Substitutions in a minibinder against a HigA antitoxin

The target is a HigA family addiction module antitoxin from Enterobacteriaceae.

Target sequence: MTQTDLATHTGWTRKHVIQLCRARVPVTVDSAFILAAATRTDPEYWLGLQSAVDLWDAEYDEALRSRLGQVRPLAA

Starting binder sequence: SDDEEIRKQLMEIIISAMAKQVKAAIEKRPSPKSPTTRRILKQMLENFEELAEESDEEGSEDAKEAIKLLKKYLKKQ

Structure prediction before any mutation:
């Protein structure tokens, strides 16, 4: 079984599959549901993995940190 | 059946790819200190453990390595 076989089964291009495997494109909600359908898993498994990577990346994003320093919490 | 075998092979390919992403991320990043990020990473670890239990193939070995590295990484304070 190859990445080409995954592309055929999901309807994605081979390039898109390769980019997902190399983390060059994020796992979207649509992609998570397609992966879950193909593997008979829950889409939240795939979204959860992507969410963790995104939060991890955000902790090291200096542009985001600078912008967050300008955000003032609203009063309760 | 043929459909079940195809599903298992797709699972192995995807799990191996995701495990490689986690491994690379761990090697190049300091430990997360945010409680929210740590909680999400612990959930990712639990998801990997569940997926690894469903597979006994070569992809499961990649997942087991990623689980081990992630556990070690999360113990860093």

All structures and effects on binding are computed predictions, untested by experiment.

The D2S mutant is built from the starting design and is predicted to bind about equally well. The starting design has no reliable placement on the target, and the new serine, at the beginning of helix 1, finds no lasting contact. The parent sequence, meaning the best design so far, stays unchanged.

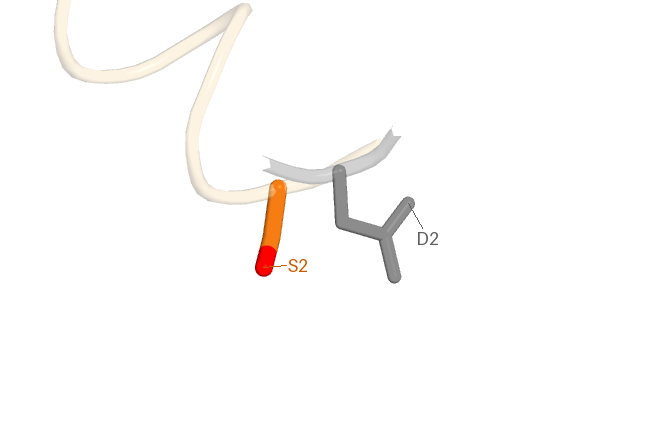
D2S, with no target residue near enough to draw; close-ups show old side chains in gray, new ones in orange and target residues in blue. These views use one predicted model apiece and draw its polar contacts as dashes; the description keeps to bonds found in a majority of the models.

With E4L in helix 1 and L41F in helix 2 applied, predicted binding is reduced. Both add hydrophobic surface, but neither parent nor mutant docks convincingly, so contacts cannot explain the decline. Both are discarded.

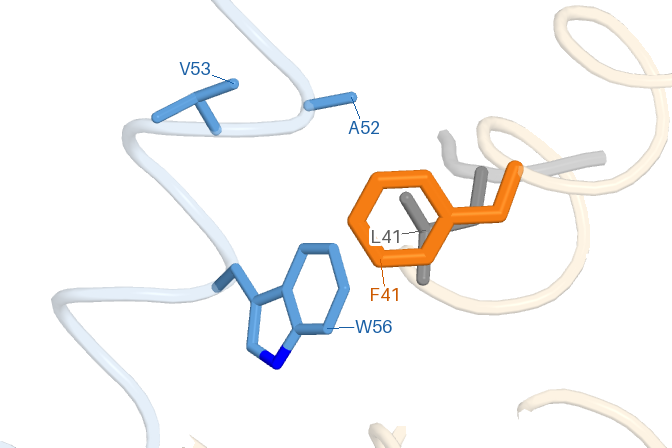
L41F, with target A52, V53 and W56.

For N47E in helix 2, the computed result is weaker binding. A neutral amide becomes a longer, negatively charged side chain, but the binder's placement remains too uncertain to suggest a cause. The parent keeps N47.

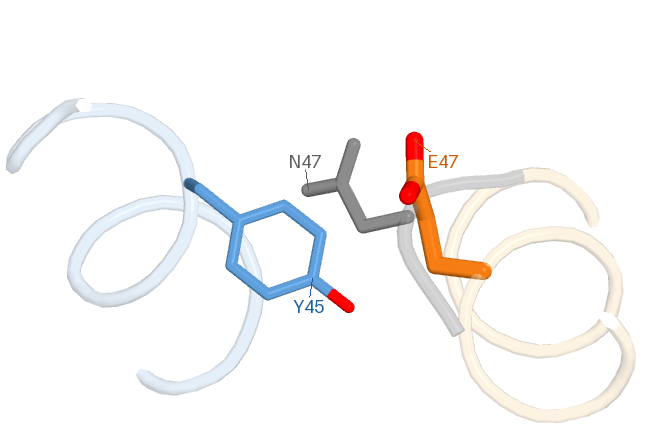
N47E, with target Y45.

Predicted affinity after Q9V in helix 1 is reduced. Valine generally suits helices less well than glutamine, though there is still no dependable interface to interpret. The parent keeps Q9.

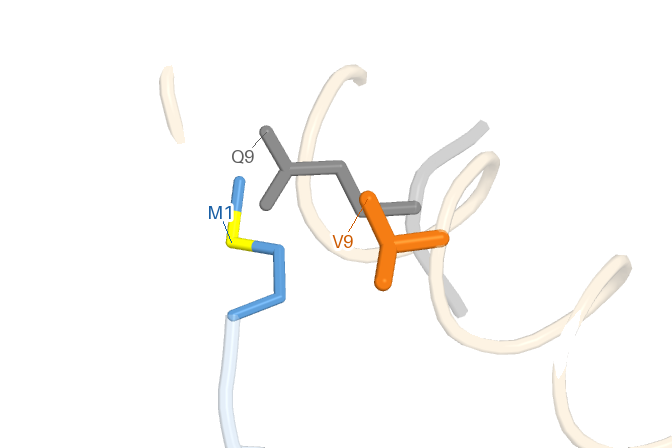
Q9V, with target M1.

The Q21K mutant, altered in helix 1, is modeled as a far stronger binder than the parent. The binder now takes a defined position, with its K21 against target V53. Lysine's long hydrocarbon stem can cover a valine while its charged tip stays exposed, which may explain the fit. Q21K enters the parent sequence.

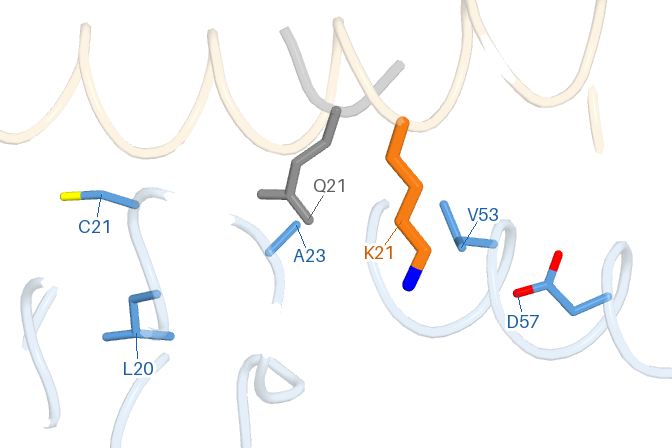
Q21K, with target L20, C21, A23, V53 and D57.

With E50K and E54Q applied to helix 2, predicted binding is enhanced. Binder position 50 rests on target Y45 before and after. Binder Q54 retains the contact with target T41, reaches target Y45 and hydrogen-bonds to target D42, including its backbone. Removing negative charge near that aspartate plausibly helps, although neither substitution is tested alone. Both are carried forward.

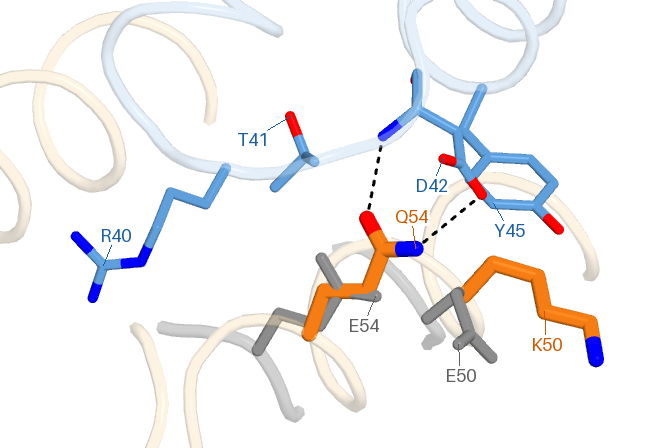
E54Q and E50K, with target R40, T41, D42 and Y45.

Q9D in helix 1 and L51M in helix 2 together give weaker computed binding. Binder position 9 still touches target M1, while position 51 keeps target Y45 and W46 but trades T41 for L49. Elsewhere, binder T37 loses its hydrogen bond to target E59, so the cost may lie partly away from the substitutions. Neither is kept.

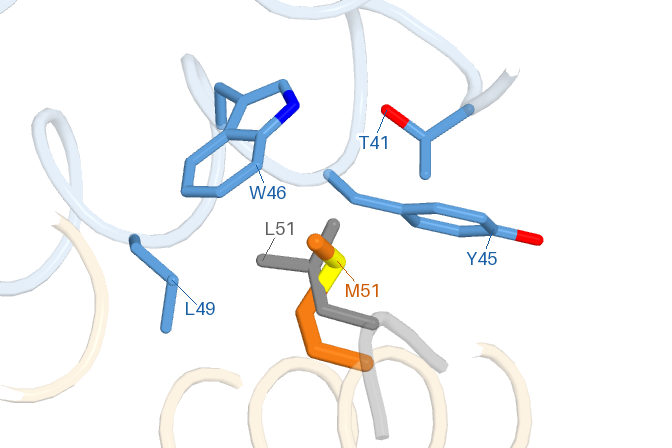
L51M, with target T41, Y45, W46 and L49.

Predicted affinity after K21E in helix 1 and I40V in helix 2 is greatly reduced. In the current parent, K21 lies on target V53 and forms a salt bridge with target D57. Glutamate instead meets target R22, and the whole binder shifts. Binder V40 preserves the contacts with target A52 and L55, making the charge reversal the likelier cause, though it is not isolated. The parent stands.

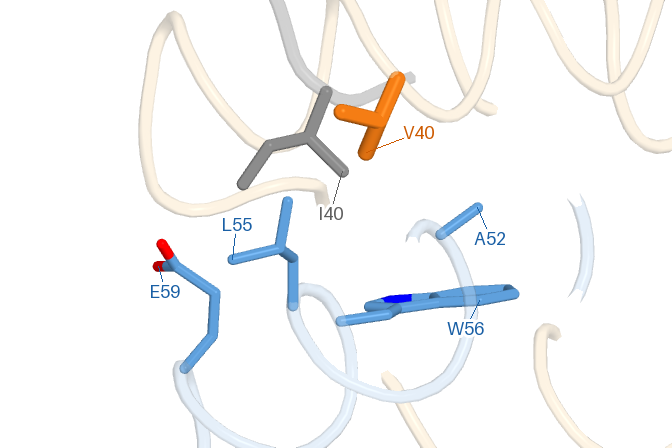
I40V, with target A52, L55, W56 and E59.

The mutant combining V22N in helix 1 with L51V is modeled as a far weaker binder, and is set aside. In the parent, V22 grazes target V53 and W56, and L51 sits against target T41, Y45 and W46. The mutant no longer docks reliably, perhaps because the substitutions disturb how the binder's own helices pack.

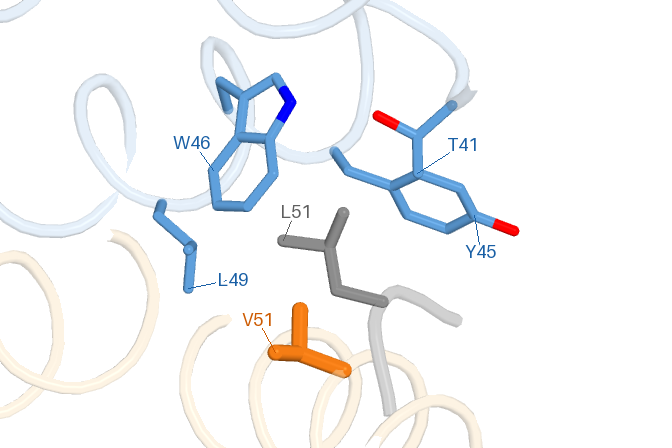
L51V, with target T41, Y45, W46 and L49.

With E5D and M11E applied to helix 1, expected binding drops sharply. Binder position 5 only brushes target M1 in either form. Binder M11, however, lies against target T39, T41 and W46, and glutamate retains only T39. A carboxylate is probably a poor replacement for a flexible, nonpolar side chain beside tryptophan. The pair is rejected.

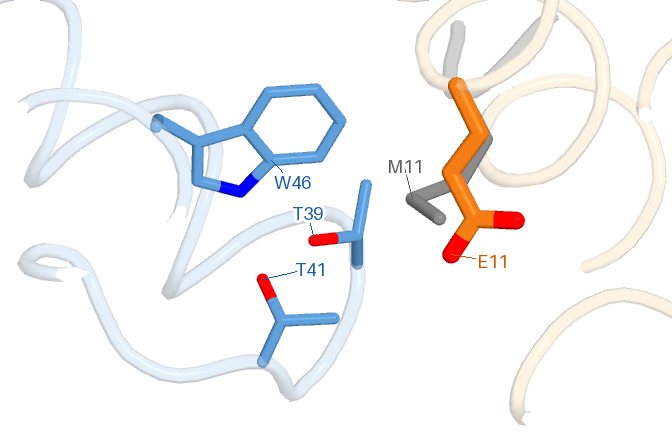
M11E, with target T39, T41 and W46.

For E4L with I6E, both in helix 1, the computed result is much weaker binding. Binder L4 gives up the salt bridge to target R40 and finds no stable partner. Binder E6 still touches target M1 but replaces packing against target H9 with a hydrogen bond. That bond apparently cannot offset the losses, which include binder L10 leaving target L35. Neither substitution is retained.

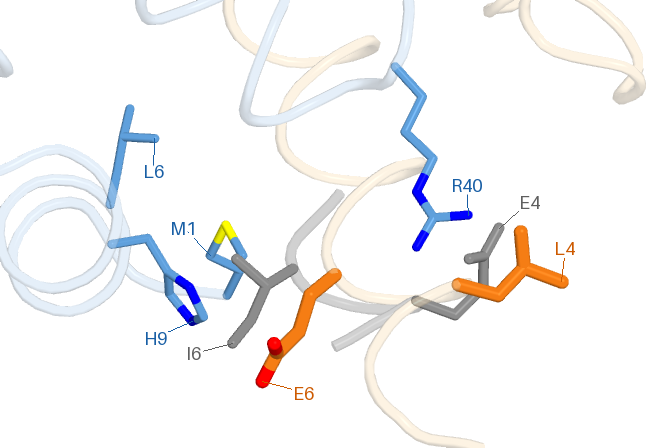
I6E and E4L, with target M1, L6, H9 and R40.

Predicted affinity after I6Y and I14V in helix 1 is much lower. Binder Y6 keeps target M1 and H9, and adds packing against target L6 and a hydrogen bond to its backbone. The shortened binder V14 keeps target L35 and W46 but no longer reaches L20. An underfilled hydrophobic patch may outweigh the tyrosine's gains, or the ring itself may fit poorly. The parent is unchanged.

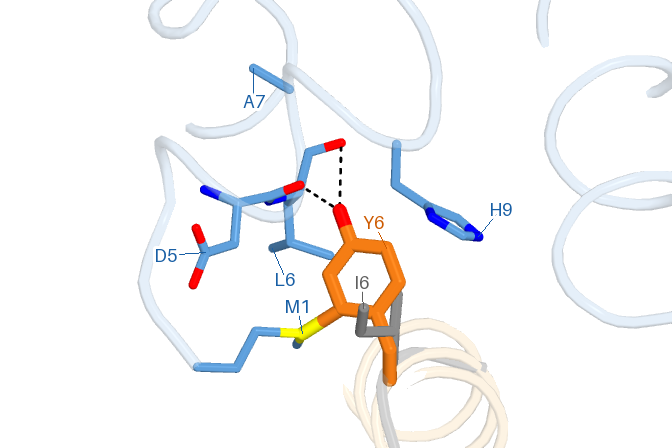
I6Y, with target M1, D5, L6, A7 and H9.

The mutant carrying L10M and A17G in helix 1 is predicted to be a far weaker binder. Binder L10 contacts target L6, L35 and T39, whereas methionine keeps target L6 but turns toward D5 and H9. Binder A17 rests on target C21, which glycine only skims. Glycine also tends to destabilize helices, so either change could contribute. Both are dropped.

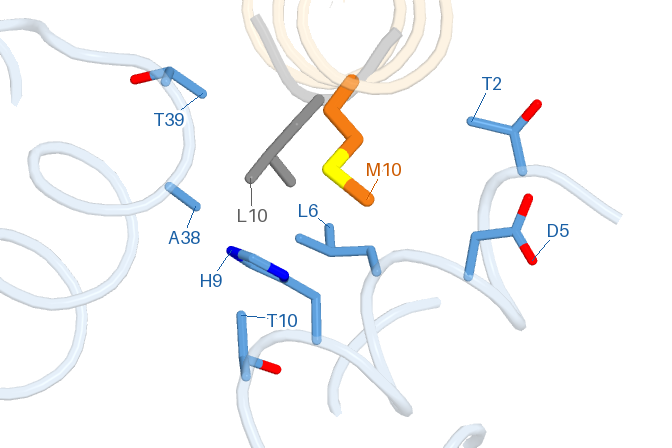
L10M, with target T2, D5, L6, H9, T10, A38 and T39.

With D3A in helix 1 and I40M in helix 2 applied, modeled binding is greatly reduced. Binder position 3 has no lasting target contact in either form, and position 40 keeps target A52 and L55. Binder Q54 loses its hydrogen bond to the backbone of target D42, but other bonds appear, so the contacts do not explain so large a decline. The parent stands.

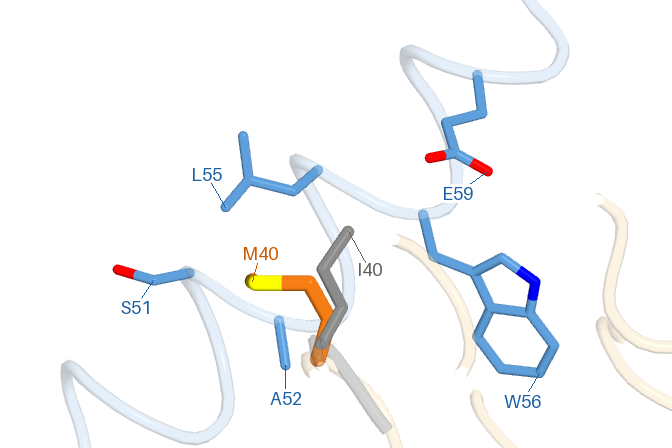
I40M, with target S51, A52, L55, W56 and E59.

N47D and L51I in helix 2 give far weaker computed binding. Binder N47 touches target Y45, G48 and L49 and hydrogen-bonds to the G48 backbone, while aspartate keeps only L49. Aspartate lacks the amide's hydrogen-bond donor, which may matter here. Binder position 51 also trades target T41 for L49, so the cause remains ambiguous. Neither is adopted.

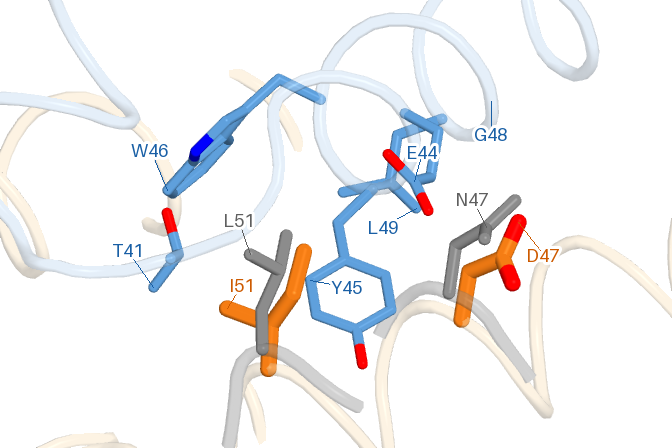
L51I and N47D, with target T41, E44, Y45, W46, G48 and L49.

Expected affinity after I26F in helix 1 and N47L in helix 2 is sharply reduced. Binder F26 makes fuller contact with target W56 than isoleucine does. Binder L47 keeps asparagine's neighbors but cannot hydrogen-bond to the backbone of target G48, and binder K33 loses its contacts with target E59 and Y60. Added hydrophobic packing seems not to compensate, and the pair is discarded.

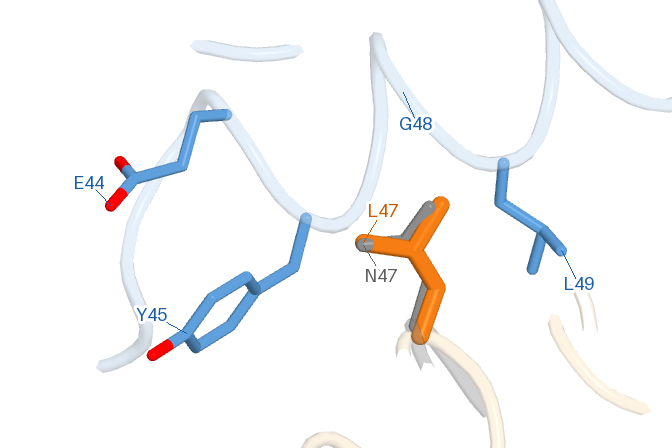
N47L, with target E44, Y45, G48 and L49.

The mutant with I6L and L51F is built from the parent and modeled as the stronger binder. Binder position 6 keeps target H9 and moves from target M1 onto D5 and L6. Binder F51 only grazes target Y45, giving up leucine's broader packing. Meanwhile, binder I15 gains target Y45, binder I26 settles on target W56, and the backbone of binder S31 hydrogen-bonds to target Y60. The benefit may therefore come from how the whole interface settles. Both substitutions join the parent sequence.

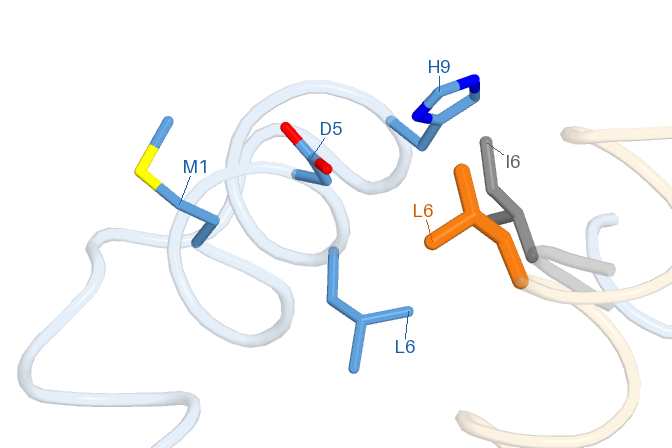
I6L, with target M1, D5, L6 and H9.

With L10Y applied to helix 1, predicted binding falls steeply. Tyrosine keeps target L6 and T39 and adds H9 and A38, but loses L35. Binder R7 also loses its hydrogen bond to the backbone of target T39. Methionine at this position likewise misses target L35, suggesting that leucine's compact, branched shape suits the site. The parent keeps L10.

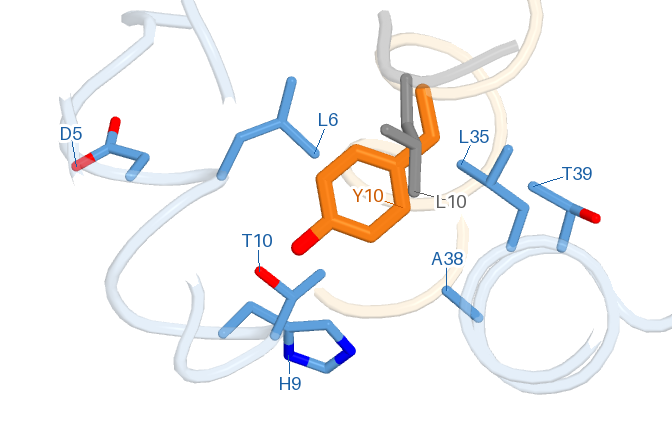
L10Y, with target D5, L6, H9, T10, L35, A38 and T39.

For I15L in helix 1, the computed result is weaker binding. Isoleucine spans target Y45 and W46, while leucine reaches only W46, and the backbone of binder N47 loses its hydrogen bond to target Y45. The side chains are isomers, so the position of the branch probably matters. The parent keeps I15.

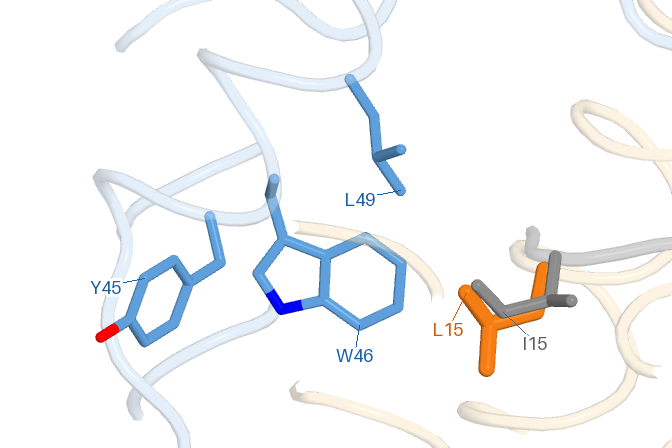
I15L, with target Y45, W46 and L49.

The best design overall carries I6L, Q21K, E50K, L51F and E54Q. It is predicted to bind far more strongly than the starting design, through a confidently modeled interface.

Final binder sequence: SDDEELRKQLMEIIISAMAKKVKAAIEKRPSPKSPTTRRILKQMLENFEKFAEQSDEEGSEDAKEAIKLLKKYLKKQ

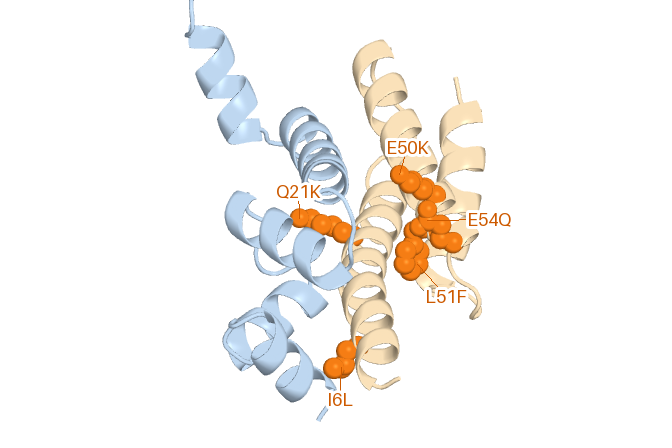
The final complex, with the target in pale blue, the binder in pale orange and side chains that differ from the start as orange spheres.

The predictions favor a closely fitted nonpolar face on binder helix 1. This means leucine at 6 against target D5, L6 and H9, leucine at 10 reaching target L35, methionine at 11 on target T39 and W46, isoleucine at 14 on target L20, L35 and W46, and isoleucine at 15 across target Y45 and W46. Lysine is strongly favored at binder position 21, beside target V53. Single substitutions support the choices at 10, 15 and 21, while the others rest on paired changes.

In the final model, binder I40, M44 and F48 extend the nonpolar surface over target L49, A52, V53 and L55, and binder A25, I26, R29, L41 and Y73 surround target W56. Salt bridges join binder E4 to target R40 and binder R29 to target D57. Asparagine is preferred at binder position 47, beside target Y45 and L49. Binder K50 with Q54, and F51 with L6, are favored as pairs, although positions 50, 51 and 54 make no firm contact in the final model.

The predictions argue against acidic residues at binder positions 6, 11, 21 and 47, smaller side chains at 14 and 17, and replacing L10 or I15, with the caution that many of these changes are seen only in pairs. They favor preserving shape and existing hydrogen bonds over simply adding bulk or new contacts.